Designing a minibinder against a Desulfurivibrio acetyltransferase

The starting design is a 77-residue minibinder that lays its third and fourth helices and its C-terminal tail against a ribosomal-protein-alanine acetyltransferase from Desulfurivibrio. All structures here come from modelling, and every effect on binding is a prediction from those models rather than a measurement.

Target sequence: MKIFIRDLAAADLPAVAAMEADEPGGWSLEQWTAELARAGGWQLVALDSATGRVIGYMAGMAVGNEAEIFRLLVAPDCRRRGVATGLLRQLWKRLPGLGVTSCFLEVRAANRAALELYRQMGFEHCGLRPGYYHDPEDDAVVLARPVAKGPNMLNQGGSA

Starting design: STAEKIKEALKESGVVTEEQYKELEKSIEELEEEGKNQALKFVLMDVIEVLSDPSLTDLEKYMKIKMHLHAALGGDN

In silico complex, binder last:
């Protein structure tokens, strides 16, 4: 599968909302509309190059020298094909230009697939927030990764 | 309540405009209405840390507080 990654645009929102509707705790169309307008925000979409289908997306924000990833989702039938890895690599190309030196995210302790992905992408355990999530209750694992300040000296994944 | 402590910290700080406060207040109240009391405790700690950070401008403080509230409301990664 050949993957193309670009900035998420308003025209993508119907496809993104349809994918979110299938996810527990998924963001509404209204939430995604607000996300596109977020000051300091960045949003990426991954497309299947052959069909133009939206197959993944991410959203986050940078403030000062820190970035936070709020959402990263891949279509269930496209998982384990490098879509999330591609989105993260594209983000890593952008963050230095924003002055970002560290990137953070929260993830459910029970989400072993996401934890393994983030570990392979160089995120490290930074903290724990007991009971942070609901329905069902779960801890949030706080993960952090440094961002290279010049030429990228970190291995940016490729295992998997 | 933790929600009221966050609101008081924001008001007393002088960091946010009235319009910014109303936006943040809505997010705080949404967390409380959803029963996310533990998340509110972590948000309070985040807010106190941000408000006391001398390296941040008022706009950056507001944006970071908004970021933490959005992460708490935003669900799973």

The binder's third helix meets the target loop around Tyr132, using Gln38, Ala39 and Phe42, while its Asp46 forms a salt bridge with target Arg129. The fourth helix lies across the target's strands, with binder Met63 and Met67 covering target Met61, Val63 and Phe70, and binder His70 reaching target Trp27, Glu35 and Arg38. In the tail, Asp76 pairs with target Arg108 and Asn77 hydrogen-bonds to the target's backbone. Each mutant below changes the binder and is compared with the best design so far.

The first mutant combines Ala39 to Trp with Phe42 to Leu and is predicted to weaken binding greatly. Both original residues rest against target Tyr132, and Phe42 also covers target Arg129 and Pro130. The mutant cannot be placed reliably on the target. Crowding by tryptophan or loss of the phenyl ring could be responsible, but the two cannot be separated.

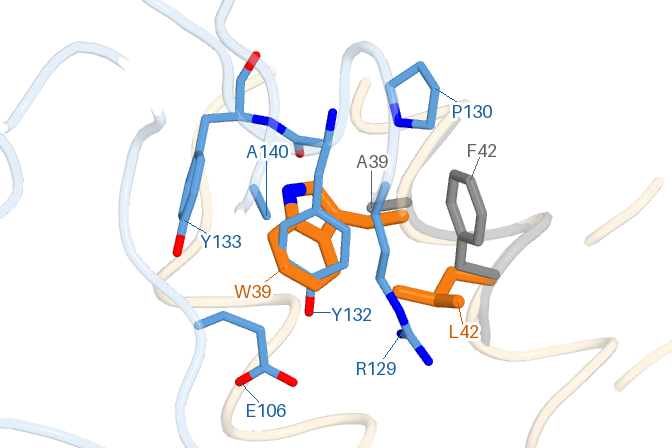
Ala39 to Trp and Phe42 to Leu, overlaid on the earlier pose near target Arg129, Pro130 and Tyr132, with old side chains gray, new ones orange and target residues blue. Only one of the repeated predictions is pictured each time, with dashes for its possible hydrogen bonds; the description keeps to bonds found in a majority of the models.

Lys66 to His together with Ala72 to Pro leaves predicted binding about the same. Lys66 sits near the like charge of target Arg38, whereas histidine hydrogen-bonds to it. Proline touches target Tyr132 but gives up alanine's backbone hydrogen bond to it, and binder Phe42 loses contact with that ring. Gains and losses may cancel, and neither swap is kept.

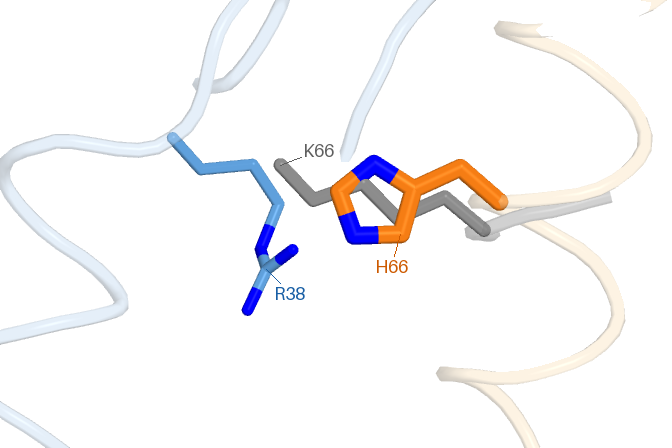
Lys66 to His beside target Arg38.

Asp46 to Ser, in the third helix, is predicted to weaken binding sharply. Serine is short and uncharged, so it cannot reproduce the salt bridge to target Arg129, and no dependable pose emerges. This suggests that the charge pair helps hold the binder in place.

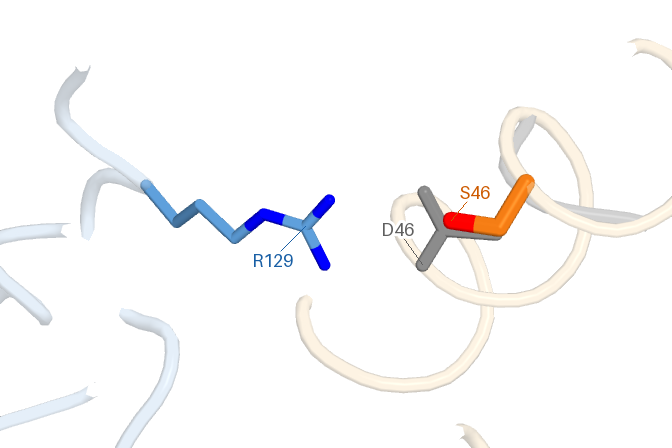
Asp46 to Ser, overlaid on the earlier pose beside target Arg129.

Gly74 to Tyr, at the end of the fourth helix, is predicted to strengthen binding greatly. Glycine offers only a backbone hydrogen bond to target Trp27. Tyrosine keeps that bond and lays its ring against target Trp27 and Gln31, while the tail's contacts shift a little. Covering this previously unused surface probably explains the gain, and the mutant becomes the best design so far.

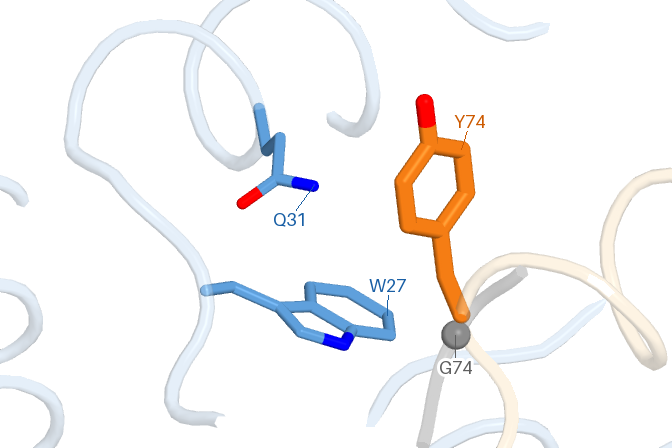
Gly74 to Tyr with target Trp27 and Gln31.

Ala71 to Lys, also in the fourth helix, is predicted to strengthen binding. Alanine touches only target Phe70. Lysine retains that contact and extends to form salt bridges with target Glu68 and Glu106. Some neighboring hydrogen bonds come and go, but a long, positive side chain appears well suited to an aromatic ring flanked by acids. Lys71 is carried forward with Tyr74.

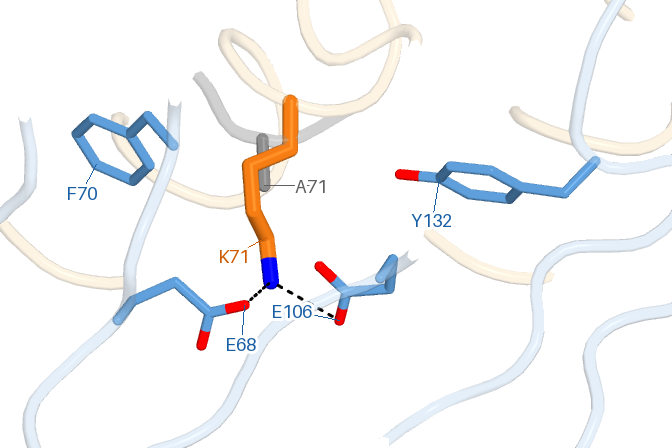
Ala71 to Lys among target Glu68, Phe70 and Glu106.

With Asp46 to Lys, binding is predicted to weaken. The salt bridge to target Arg129 gives way to a glancing contact, and binder Gln38 and Phe42 lose their hold on target Pro130. Binder Lys71 now also lies near the positive Arg129, so the aspartate may help balance charge in this region.

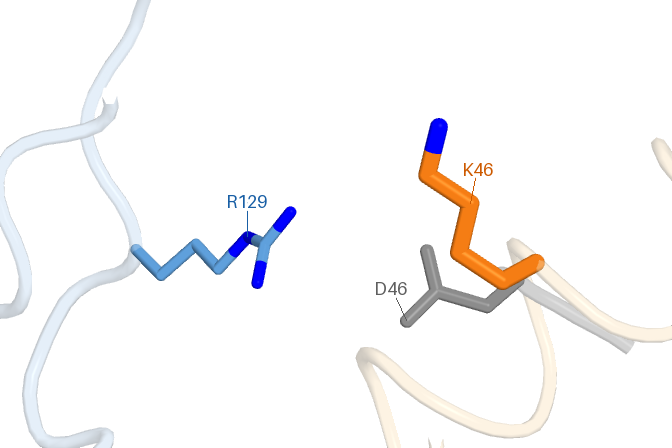
Asp46 to Lys beside target Arg129.

Lys71 to Tyr is predicted to weaken binding substantially. The ring touches target Phe70, Glu106, Tyr132 and Tyr133, and hydrogen-bonds to Tyr133 and the backbone of Glu106. However, the salt bridges to target Glu68 and Glu106 disappear. Extra contact apparently cannot make up for leaving those acids without a positive partner.

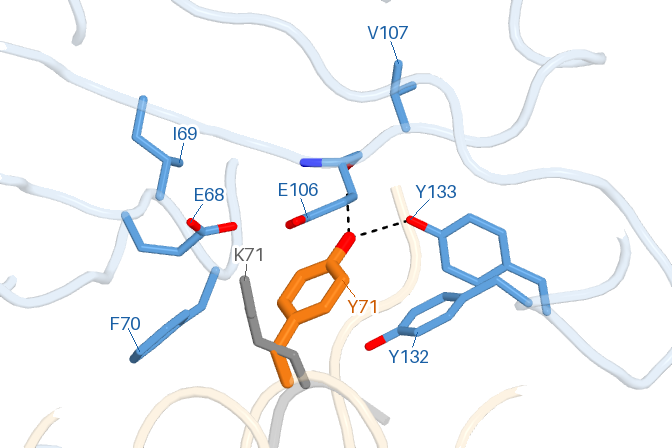
Lys71 to Tyr among target Glu68, Phe70, Glu106, Tyr132 and Tyr133.

Lys36 to Leu, in the loop before the third helix, has little effect on predicted binding and is not kept. Either side chain leans on target His134, which suggests that this contact does not need a charge.

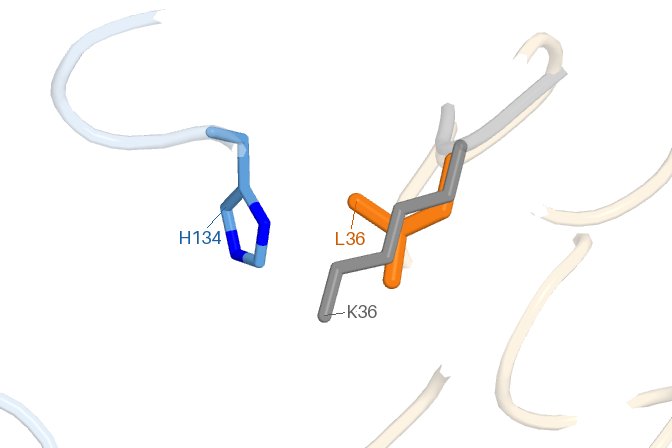
Lys36 to Leu beside target His134.

The next mutant pairs Lys71 to Asn with Tyr74 to Ser and is predicted to weaken binding greatly. Asparagine still touches target Phe70 but forms no salt bridges, while serine only grazes target Trp27 and Gln31. The tail loses contacts too. Both swaps remove features associated with earlier gains, though their shares of the loss are unknown.

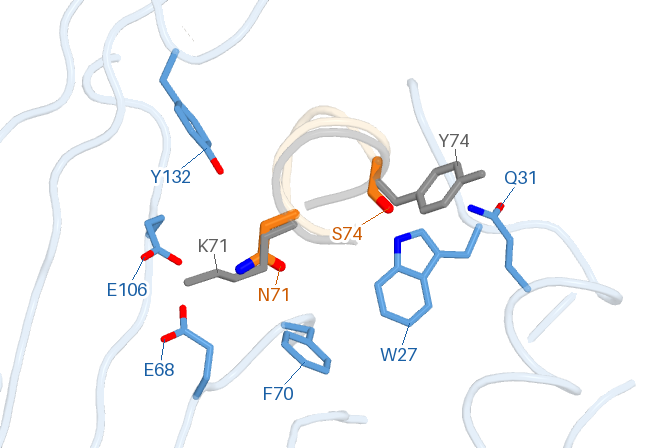
Lys71 to Asn and Tyr74 to Ser with target Trp27, Gln31, Glu68, Phe70 and Glu106.

Predicted binding is essentially unchanged by Gly75 to Leu, at the start of the tail. Glycine's backbone hydrogen bond to target Tyr133 is replaced by leucine's contacts with target Trp27 and Phe70. Meanwhile binder His70 stops resting against those same rings, so leucine seems to take over surface that was already covered. Glycine stays.

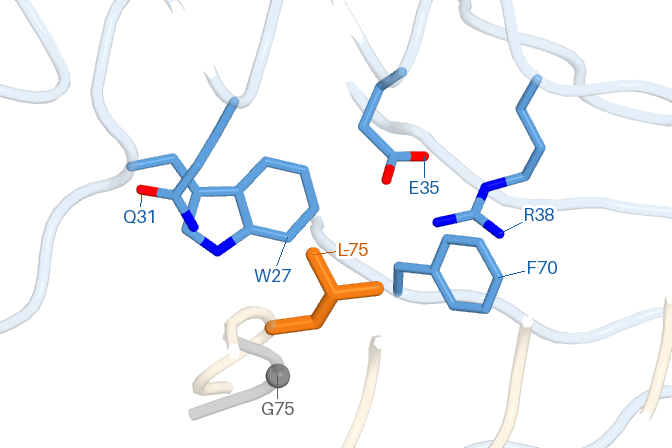
Gly75 to Leu near target Trp27 and Phe70.

Phe42 to Trp combined with His70 to Tyr is predicted to weaken binding. Tryptophan preserves phenylalanine's contacts and hydrogen-bonds to the backbone of target Pro130, but binder Gln38 loses its own bond there. Tyrosine stays against target Trp27 and Arg38, yet lacks histidine's hydrogen bond to Arg38 and its contact with target Phe70. Either enlarged ring could account for the decline.

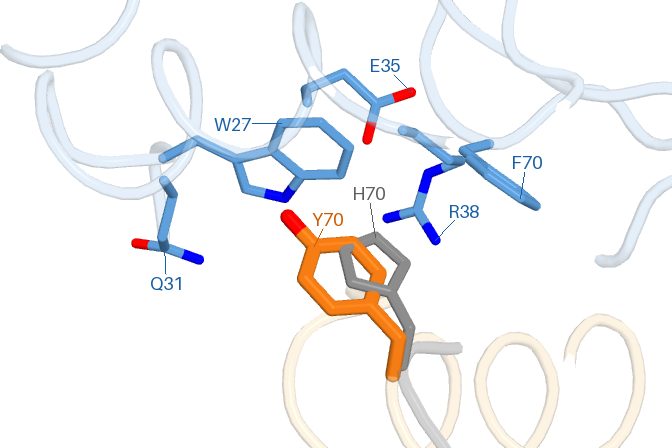
His70 to Tyr near target Trp27, Arg38 and Phe70.

His68 to Ile, in the fourth helix, is predicted to weaken binding. Histidine just brushes target Tyr132, and isoleucine makes no consistent contact with the target. So small a difference in contacts does not explain the result.

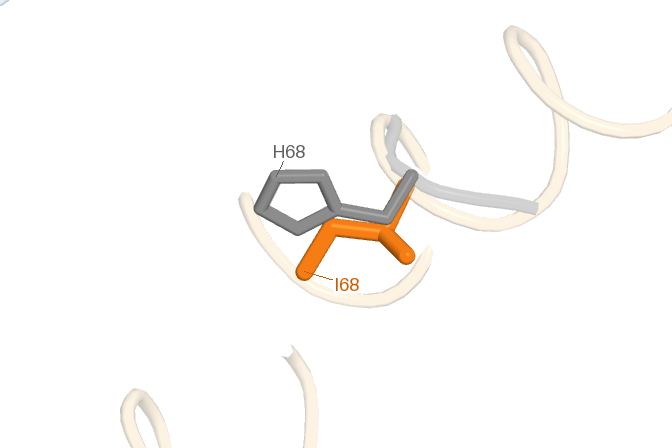
His68 to Ile, with no target residue near enough to be drawn.

Lys66 to Glu along with Asn77 to Gln is predicted to strengthen binding. Lys66 has no lasting target contact at this stage, whereas glutamate forms a salt bridge with target Arg38. At the tail's tip, glutamine keeps asparagine's hydrogen bonds to the backbone of target Glu106 and Arg108, drops the one to Phe70 and adds contact with Val107. The new charge pair is a plausible contributor, but neither swap is tested alone. Both join the best design so far.

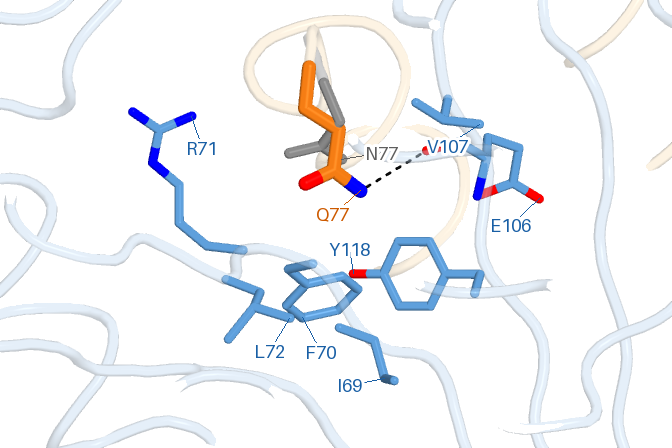
Asn77 to Gln near target Phe70, Glu106 and Val107.

Ala72 to Gly makes no appreciable difference to predicted binding, and alanine is retained. This fourth-helix position hydrogen-bonds to target Tyr132 through its backbone, which glycine does too, so the methyl group seems to add little.

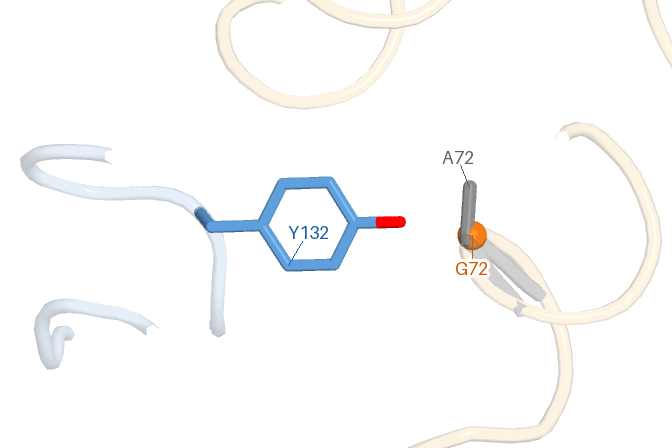
Ala72 to Gly beside target Tyr132.

Gly35 to His, in the loop before the third helix, leaves predicted binding about level and is not adopted. Both residues merely skim target His134, so the added ring appears to find nothing useful to grip.

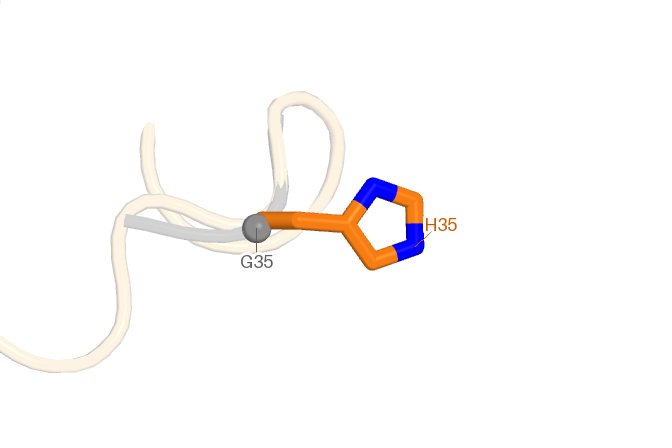
Gly35 to His, with no target residue within drawing range.

With Lys36 to Arg, predicted binding hardly moves. Arginine keeps the contact with target His134 and adds a hydrogen bond to the backbone of target Tyr132. At the edge of the interface, such a bond may do little more than replace one to water. Lysine remains.

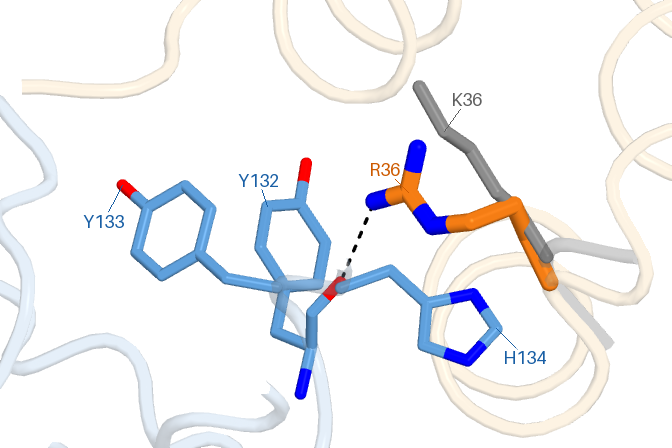
Lys36 to Arg near target Tyr132 and His134.

Asp46 to Tyr is predicted to weaken binding. Tyrosine finds no stable partner in place of the salt bridge to target Arg129. Binder Lys71 again ends up near that arginine, and binder Ala72 loses its hydrogen bond to target Tyr132. Small, positive and aromatic replacements have now all fared worse, pointing to the negative charge as the feature that matters.

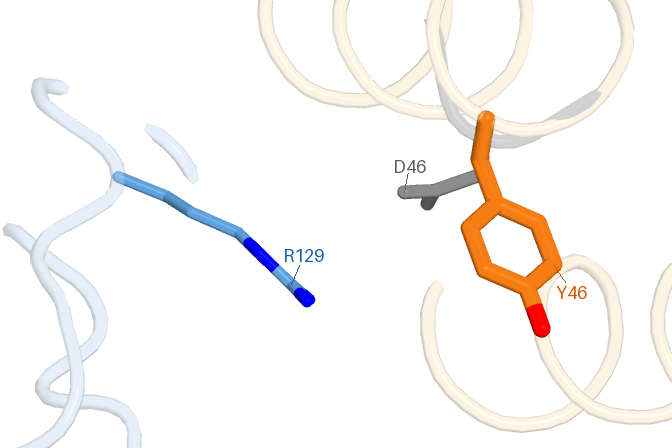
Asp46 to Tyr beside target Arg129.

Ala39 to Ile together with Met63 to Ile is predicted to weaken binding severely. Ile39 still touches target Tyr132, although binder Ala72 loses its hydrogen bond to that residue. Ile63 keeps methionine's contacts with target Ala39 and Val63 but no longer reaches target Met61. Branched side chains may fit poorly where a small or flexible one sat, but the blame cannot be assigned to either swap.

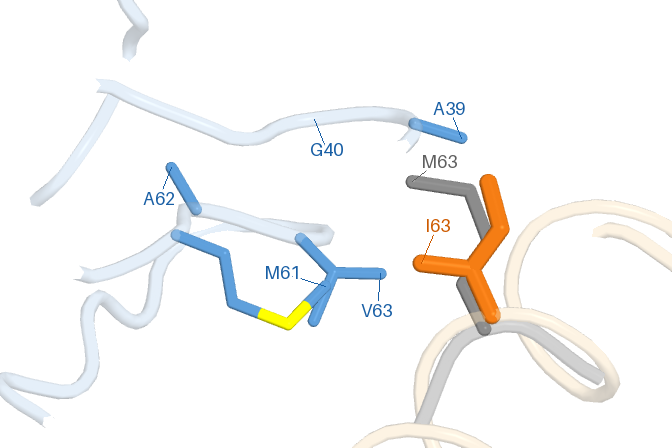
Met63 to Ile near target Ala39, Met61 and Val63.

Lys36 to Asn is predicted to leave binding much as it is, and is not kept. Like arginine, asparagine maintains the contact with target His134 and adds a hydrogen bond to the backbone of target Tyr132. This loop position seems largely indifferent to side-chain chemistry.

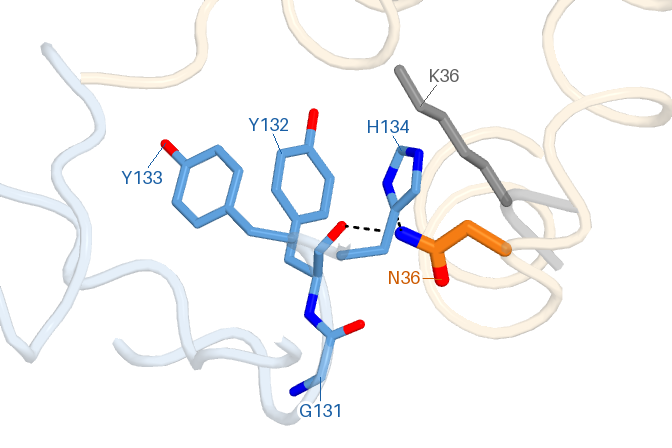
Lys36 to Asn near target Tyr132 and His134.

The best design overall carries Lys66 to Glu, Ala71 to Lys, Gly74 to Tyr and Asn77 to Gln. Its interface is modelled with confidence, and it is predicted to bind far more strongly than the starting design.

Final design: STAEKIKEALKESGVVTEEQYKELEKSIEELEEEGKNQALKFVLMDVIEVLSDPSLTDLEKYMKIEMHLHKALYGDQ

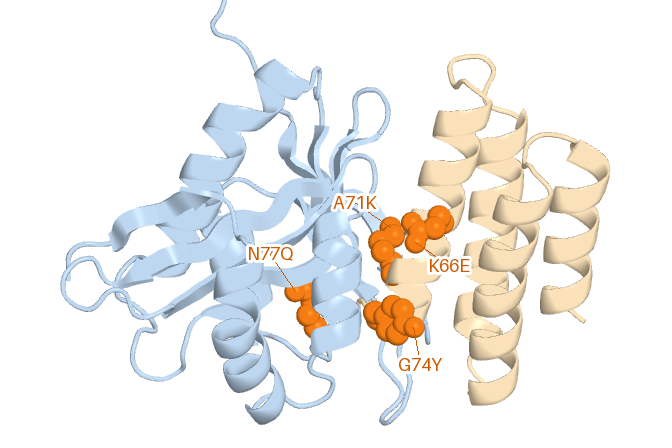
The whole final complex, with the target pale blue, the binder pale orange and side chains that differ from the start shown as orange spheres.

Against this target, the predictions favor matched charges and an aromatic ring on otherwise uncovered surface. The clearest preferences are for an acid at binder position 46 facing target Arg129, a long positive side chain at 71 reaching target Glu68 and Glu106, and tyrosine at 74 against target Trp27 and Gln31. An acid at binder position 66, opposite target Arg38, and glutamine at 77, along the target's backbone, are favored as a pair.

The predictions also favor keeping binder Ala39, Phe42, Met63 and His70, although that evidence comes from paired swaps, and His68, for unclear reasons. Binder Lys64, Met67 and Asp76 contact target Glu66, Phe70 and Arg108 respectively, but are never varied. Positions 35, 36, 72 and 75 tolerate the swaps tried without gaining from them. The changes to avoid are those that break the salt bridges at 46 or 71, even in exchange for more contact, and probably those that add bulk at 39, beside target Tyr132.